Designing a minibinder for a halobacterial PH domain-containing protein

The target is a PH domain-containing protein from Halobacteria.

Target sequence: MVVDTGEEQKRTLVYREIIDRFWILWLMIEVRHDSVAVRLSPFQRSFRQISFREIDDIRITTYSSTTYDGWHWGLRRSSGGDTVYRLRGSRGVELVLTTGTRIFIGTQQPADLKAAITRAMESERAVE

Starting binder sequence: NYEELYEEFKNNPEEKFNFIRFLLSTMSGEAGLPEEDQEHARKVAQKMFEEFLEEFEKRLKEEQ

This is the structural model for those sequences.
Amino acid sequence: MVVDTGEEQKRTLVYREIIDRFWILWLMIEVRHDSVAVRLSPFQRSFRQISFREIDDIRITTYSSTTYDGWHWGLRRSSGGDTVYRLRGSRGVELVLTTGTRIFIGTQQPADLKAAITRAMESERAVE
Amino acid sequence: NYEELYEEFKNNPEEKFNFIRFLLSTMSGEAGLPEEDQEHARKVAQKMFEEFLEEFEKRLKEEQ
């Protein structure tokens, strides 16, 4: 979806990805000017927004059941509070938060997603 | 459409198990959702589970 009029609500999306499964489940990933947002429809009514200030590290990785405590896709919280947003494949981007917890985001384009987050973080710092 | 989902799972039984496991986990509150979404997600998962079971029963009767 292209929402680019230059004055549209003064919000800028750096990156957007939508992954669907079974025509019922939709994982939406957005990189915004100050955050990464993820939403798994229909279970979330709104995006979970992860501020860049909460992120310590960004890693391209492959989902591992040992790391994330299970054999599932969708949305999962592990015993340590780590979360997984994954619908297709095993590749993704892992966000390590300042609290030490991790969020795995499954993506079909892990290099592009990481680059988008990195560029947006650099742009946010330049404005500050 | 649950009819298409049922047909997909006939050919991919491991995916059926994973789908049901995910729904049960969500209904038990083990999903890593923000607090404001947990009750909604539980209700959605319960409805999906019930509709899937209804489709499964319907298909079994038709095959008899």
């Amino acid at each position: 979806m292209v929402v680019d009029t230059g004055e549209e609500q003064k919000r800028t999306l750096v990156y957007r990805e939508i992954i669907d499964r079974f025509w019922i489940l939709w994982l939406m990933i957005e990189v915004r000017h100050d955050s990464v947002a993820v939403r798994l429809s229909p279970f979330q009514r709104s995006f979970r927004q992860i501020s860049f200030r909460e992120i310590d590290d960004i890693r391209i990785t492959t989902y591992s059941s040992t790391t994330y405590d299970g054999w599932h896709w969708g949305l999962r919280r592990s015993s340590g509070g780590d979360t997984v947003y994954r619908l297709r494949g095993s590749r993704g981007v892992e966000l390590v938060l300042t609290t030490g917890t991790r969020i795995f985001i499954g993506t079909q384009q892990p290099a592009d997603l990481k680059a988008a987050i990195t560029r947006a973080m650099e742009s946010e710092r330049a404005v500050e | 459409n649950y009819e298409e989902l049922y047909e997909e799972f006939k050919n991919n039984p491991e995916e059926k198990f994973n789908f049901i496991r995910f729904l049960l986990s969500t209904m038990s509150g083990e999903a890593g959702l923000p607090e404001e979404d947990q009750e909604h997600a539980r209700k959605v998962a319960q409805k999906m589970f019930e509709e899937f079971l209804e489709e499964f029963e319907k298909r079994l009767k038709e095959e008899q």

All structures and effects described here are computed predictions, not measurements.

1. Binder L33 rests against target Q44 and L75, while binder D37 contacts Q44 and hydrogen-bonds to the R45 backbone. Is predicted complex formation favoured or disfavoured by L33A with D37A? Strongly disfavoured. No reliable pose emerges, probably because alanine replaces neither the leucine's bulk nor the aspartate's hydrogen bond.

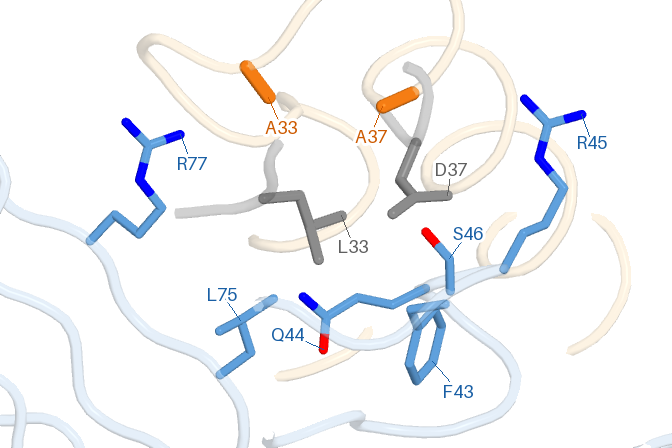
D37A and L33A near target Q44, R45 and L75, with old side chains gray, new ones orange and target residues blue. The close-ups each come from a single predicted structure, whose polar contacts are dashed; the description keeps to bonds found in a majority of the models.

2. In the binder's loop, E30 grazes target R76, L33 meets Q44 and L75, and P34 has no steady partner. What consequence do E30P, L33Y and P34V have for predicted binding? Essentially none, so the parent sequence stays. Y33 lies against target F43 and Q44, suggesting that another large side chain can serve here.

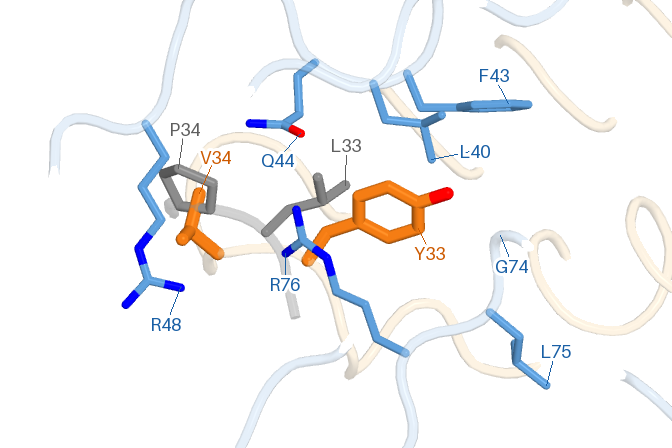
L33Y and P34V near target F43, Q44 and R48.

3. Binder E8 and F9 touch target F22, while binder E15 forms a salt bridge with R21 and a hydrogen bond with W73. In predicted binding, is E8D with F9W and E15R an improvement or a regression? A large regression, with no dependable pose. R15 may repel target R21, though the other changes could contribute.

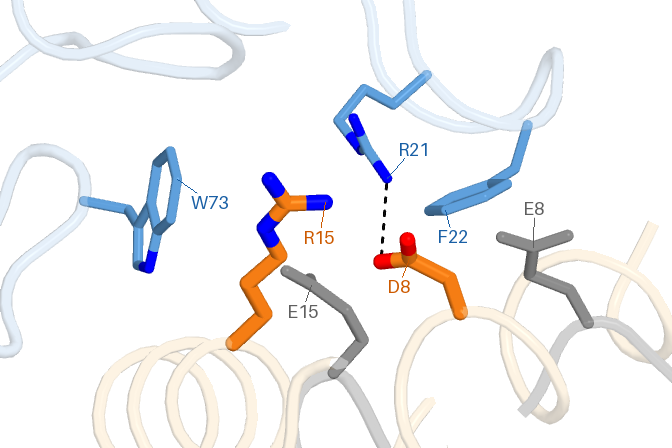
E15R and E8D near target R21, F22 and W73.

4. Binder N18 brushes target W71 and W73. Is N18H a good or bad idea for predicted binding? Neither, really. The histidine settles against target H72, but this is apparently not enough, and the parent sequence stays.

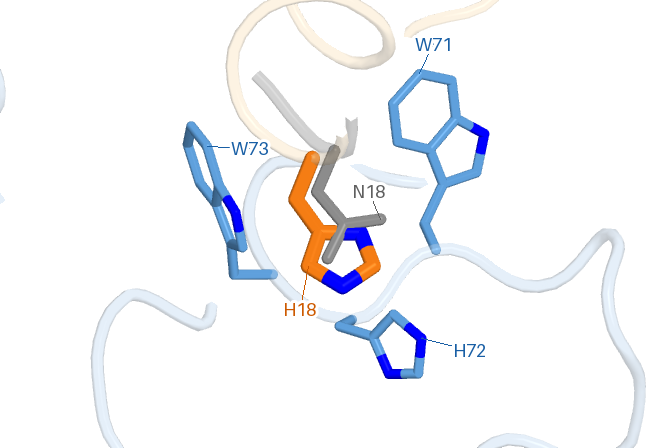
N18H near target W71, H72 and W73.

5. Binder F19 leans on target W73, while binder N1 and E36 skim I24 and S46, respectively. Do N1K, F19N and E36D favour or disfavour complex formation in the model? They strongly disfavour it, leaving the pose uncertain. Losing the aromatic partner of W73 is a plausible cause.

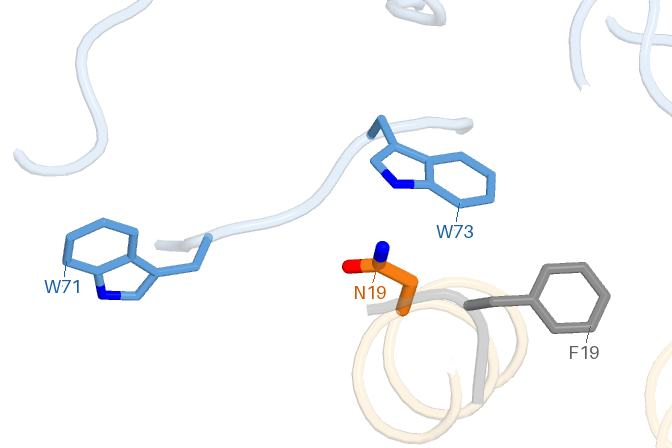
F19N, laid onto the earlier design's pose, near target W71 and W73.

6. Binder N1 grazes target I24, binder F17 has no lasting contact, and binder N18 brushes W71 and W73. What do N1G, F17R and N18H do to predicted binding? It becomes stronger, and this design becomes the parent sequence. H18 nestles against target W71, H72 and W73 and hydrogen-bonds to the W73 backbone. Since N18H alone is neutral, the gain seems to need at least one companion change.

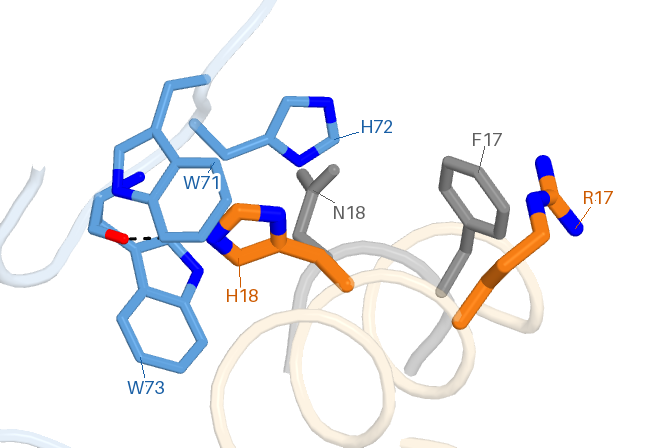
N18H and F17R near target W71, H72 and W73.

7. Binder F19 contacts target W73, and binder A31 lightly meets L75, R76 and R77. Is F19V with A31G an improvement or a regression in predicted binding? A regression. V19 still reaches W73, but binder H18 loses its hydrogen bond there. The smaller side chain may support this patch less well, or glycine may loosen the loop.

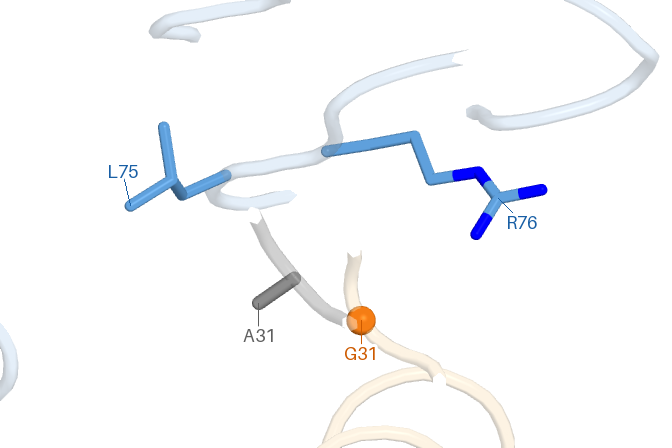
A31G near target L75 and R76.

8. Binder E15 pairs with target R21 and W73, binder R21 lies against W71, and binder A45 skims F43. Are E15Q, R21Q and A45P a good or bad idea for predicted binding? A very bad one. Q15 keeps the W73 hydrogen bond but loses the salt bridge, and Q21 only grazes W71. P45 contacts F43, but proline probably strains the third helix.

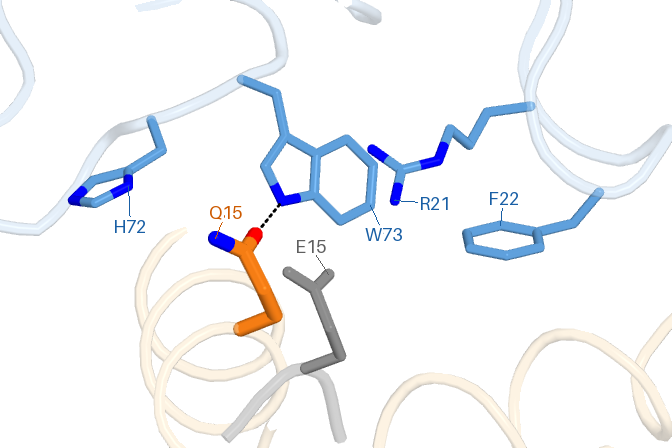
E15Q near target R21 and W73.

9. Binder R21 rests on target W71, close to the like charge of target R76. Is predicted complex formation favoured or disfavoured by R21V? Disfavoured. Valine hardly reaches W71, and binder H18 loses its hydrogen bond to W73. The arginine's long reach seems to outweigh any repulsion.

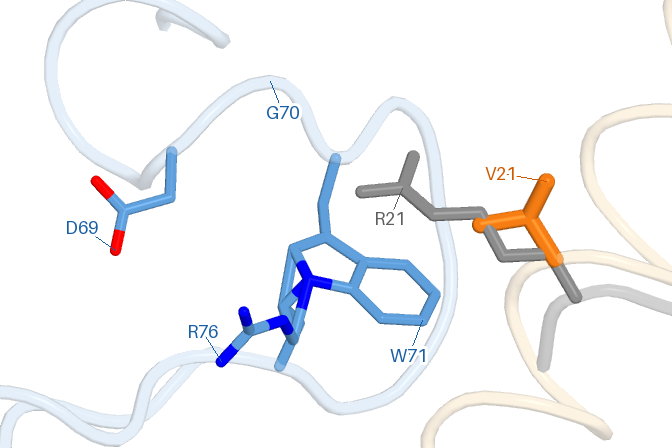
R21V near target W71 and R76.

10. Binder E4 touches target W23, binder V44 sits against P42 and F43, and binder A45 grazes F43. How do E4I, V44I and A45I affect predicted binding? It is about unchanged, so the parent sequence stays. The isoleucines keep these partners and I45 meets F43 more fully, but contacts gained and lost elsewhere may cancel out.

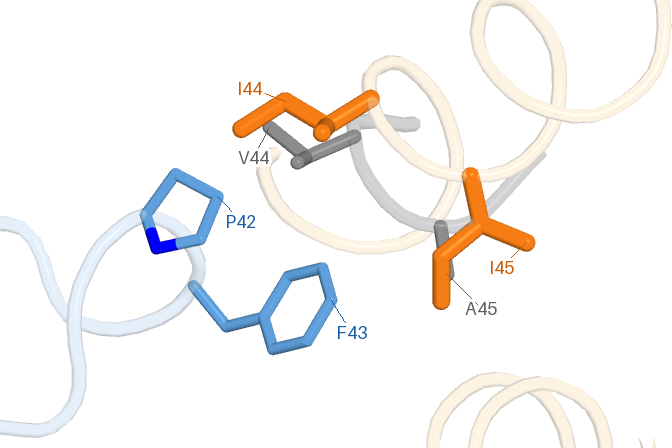
V44I and A45I near target P42 and F43.

11. Binder G1 brushes target F22, W23 and I24, while binder D37 and H40 hydrogen-bond to the backbone of R45 and P42, respectively. In predicted binding, is G1I with D37L and H40Y an improvement or a regression? A large regression, with no trustworthy pose. The target's exposed backbone probably needs well-placed polar partners, which leucine cannot supply and tyrosine may overshoot.

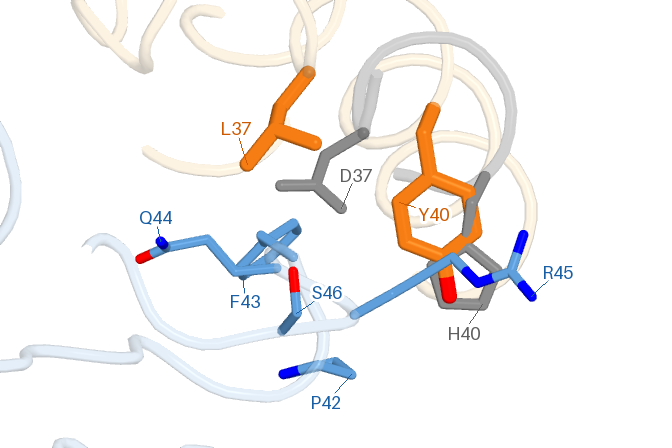
H40Y and D37L near target P42, Q44 and R45.

12. Binder L23 and A45 both lightly touch target F43. Is L23K with A45L a good or bad idea for predicted binding? A very bad one, and the model finds no convincing pose. Isoleucine is tolerated at 45 in design 10, so a lysine charge beside a hydrophobic patch is the likelier cause.

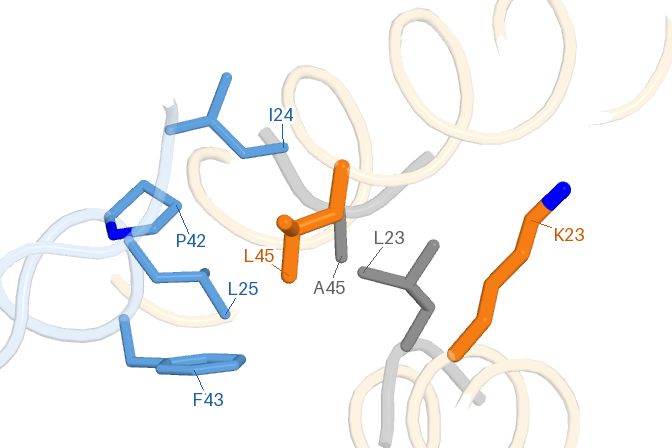
A45L and L23K near target P42 and F43.

13. Binder L5 contacts target F22 and I24, and binder T26 contacts F43. Do L5M and T26V favour or disfavour complex formation in the model? They favour it, and both enter the parent sequence. M5 stays on target F22 and V26 on F43. Replacing threonine's hydroxyl with a methyl may suit that aromatic ring, though neither change is tested alone.

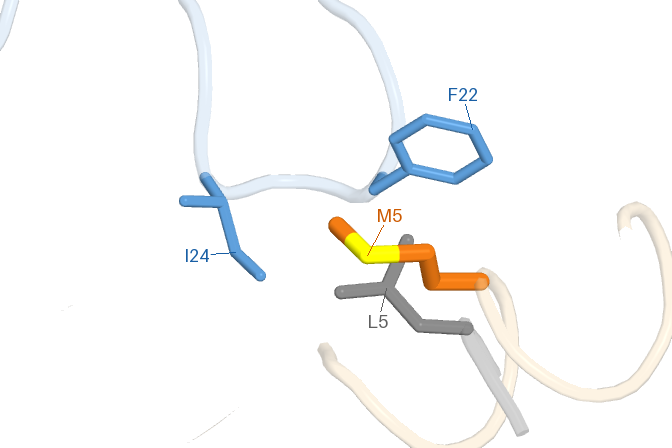
L5M near target F22 and I24.

14. Binder F49, in the third helix, makes no steady contact with the target. What consequence does F49Y have for predicted binding? It becomes stronger, and the change joins the parent sequence. Y49 has no steady target partner either, so the contacts do not explain the gain.

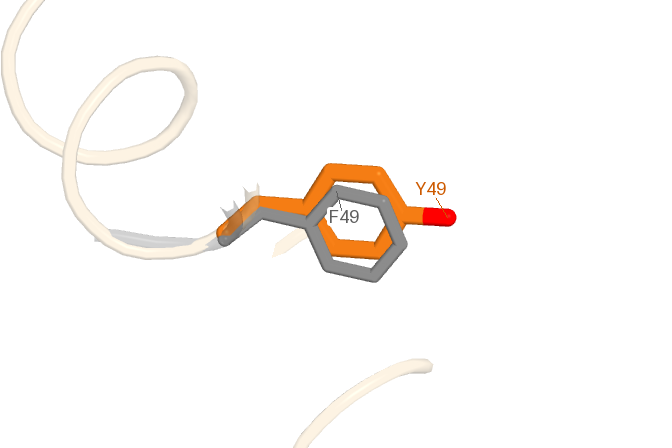
F49Y, with no target residue close enough to be drawn.

15. Binder E15 engages target R21 and W73, binder E36 skims R45 and S46, and binder H40 hydrogen-bonds to the P42 backbone. Is E15P with E36P and H40Q an improvement or a regression in predicted binding? A large regression, with the pose left unresolved. The salt-bridging side chain is gone, and the prolines may distort their helices.

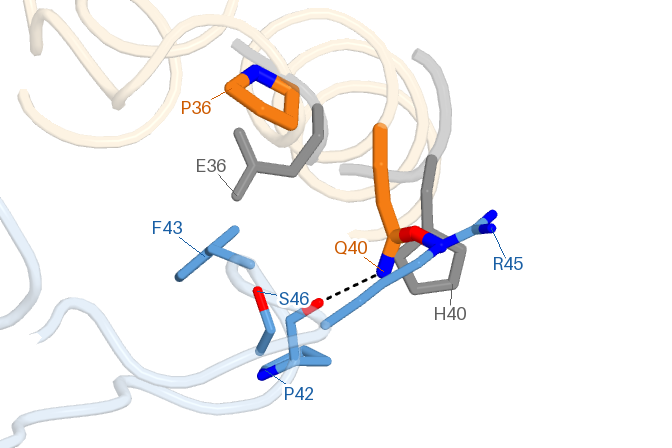
H40Q and E36P near target P42, R45 and S46.

16. Binder F19 lies against target W73, and the backbone of binder A31 now hydrogen-bonds to that of R77. Are F19L and A31R a good or bad idea for predicted binding? A very bad one. L19 still touches W73 and R31 meets L75, but the R77 bond disappears, as does the one from binder H18 to W73. Arginine may also be unwelcome near target R76 and R77.

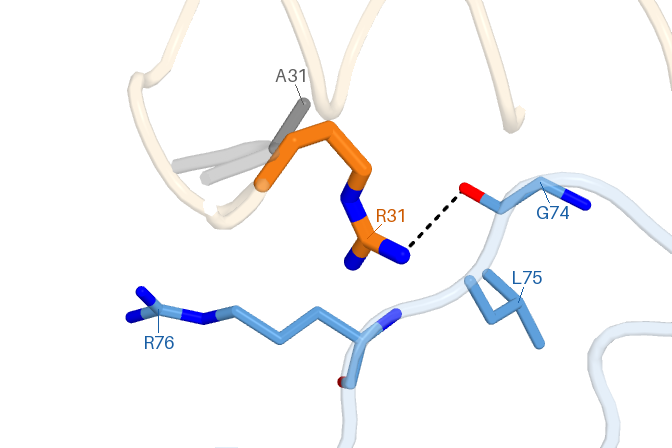
A31R near target L75 and R76.

17. Binder L33 now fits against target F43, Q44 and L75. Is predicted complex formation favoured or disfavoured by L33A alone? Strongly disfavoured. Alanine only brushes Q44, and binder E15 and H18 lose their hydrogen bonds to W73. Bulk here apparently steadies the wider interface, which fits the tolerance of tyrosine in design 2.

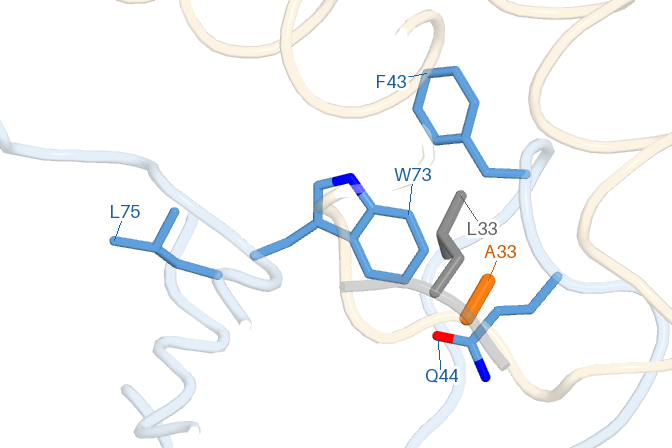
L33A near target F43, Q44 and L75.

18. Binder A31 shares a backbone hydrogen bond with target R77. What does A31L do to predicted binding? It becomes weaker. Leucine gains contact with target L75, but the R77 bond is lost and binder L33 leaves F43. As with arginine, a larger side chain seems to displace the loop.

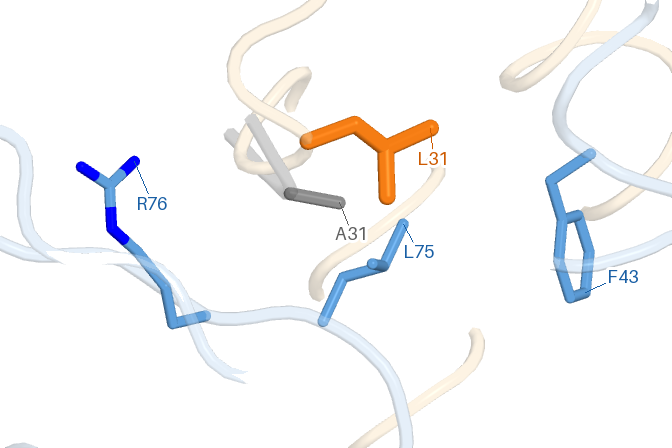
A31L near target F43, L75 and R76.

19. Binder E15 pairs with target R21 and W73, binder F22 spans F43, W71, G74 and L75, and binder L23 touches F43. In predicted binding, is E15Q with F22V and L23V an improvement or a regression? A regression. Q15 trades the salt bridge for a hydrogen bond to R21, V22 rests only on W73, and V23 loses steady contact. Lost charge and lost bulk may both contribute.

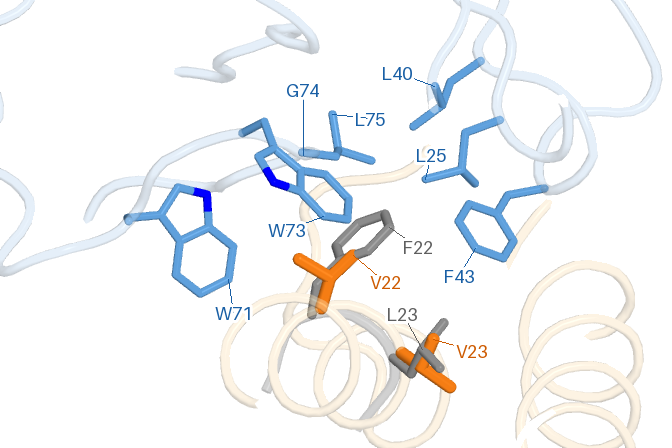
F22V and L23V near target F43, W71, W73 and L75.

The best overall is design 14, which carries N1G, L5M, F17R, N18H, T26V and F49Y and is predicted to bind far better than the starting binder.

Final binder sequence: GYEEMYEEFKNNPEEKRHFIRFLLSVMSGEAGLPEEDQEHARKVAQKMYEEFLEEFEKRLKEEQ

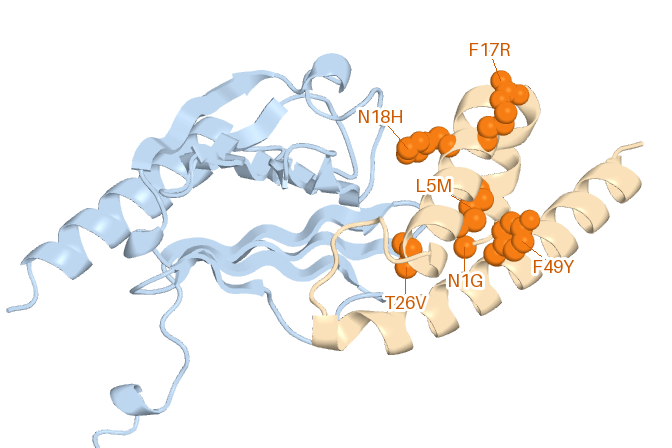
The final complex, with the target pale blue, the binder pale orange and side chains that differ from the start as orange spheres.

The predictions favour a hydrophobic surface around target F43, supplied by binder F22, L23, V26, L33, A41, V44 and M48, with the clearest need for bulk at 33. Binder M5 and F9 cover target F22. Against target W71 to W73, the favoured set is binder H18, an aromatic F19 and a long R21. The polar anchors are an acidic binder E15 for target R21, and binder D37 and H40 for the backbone of target R45 and P42. Alanine at binder 31 seems best for keeping the loop against target R77, while Y49 helps without direct contact.

The predictions argue against shrinking binder 21 or 33 and against enlarging 31. Less certainly, because these changes come in groups, they also discourage shrinking binder 19 or 22, removing the charge at 15, replacing 37 or 40, placing a charge at 23, and putting proline in the helices.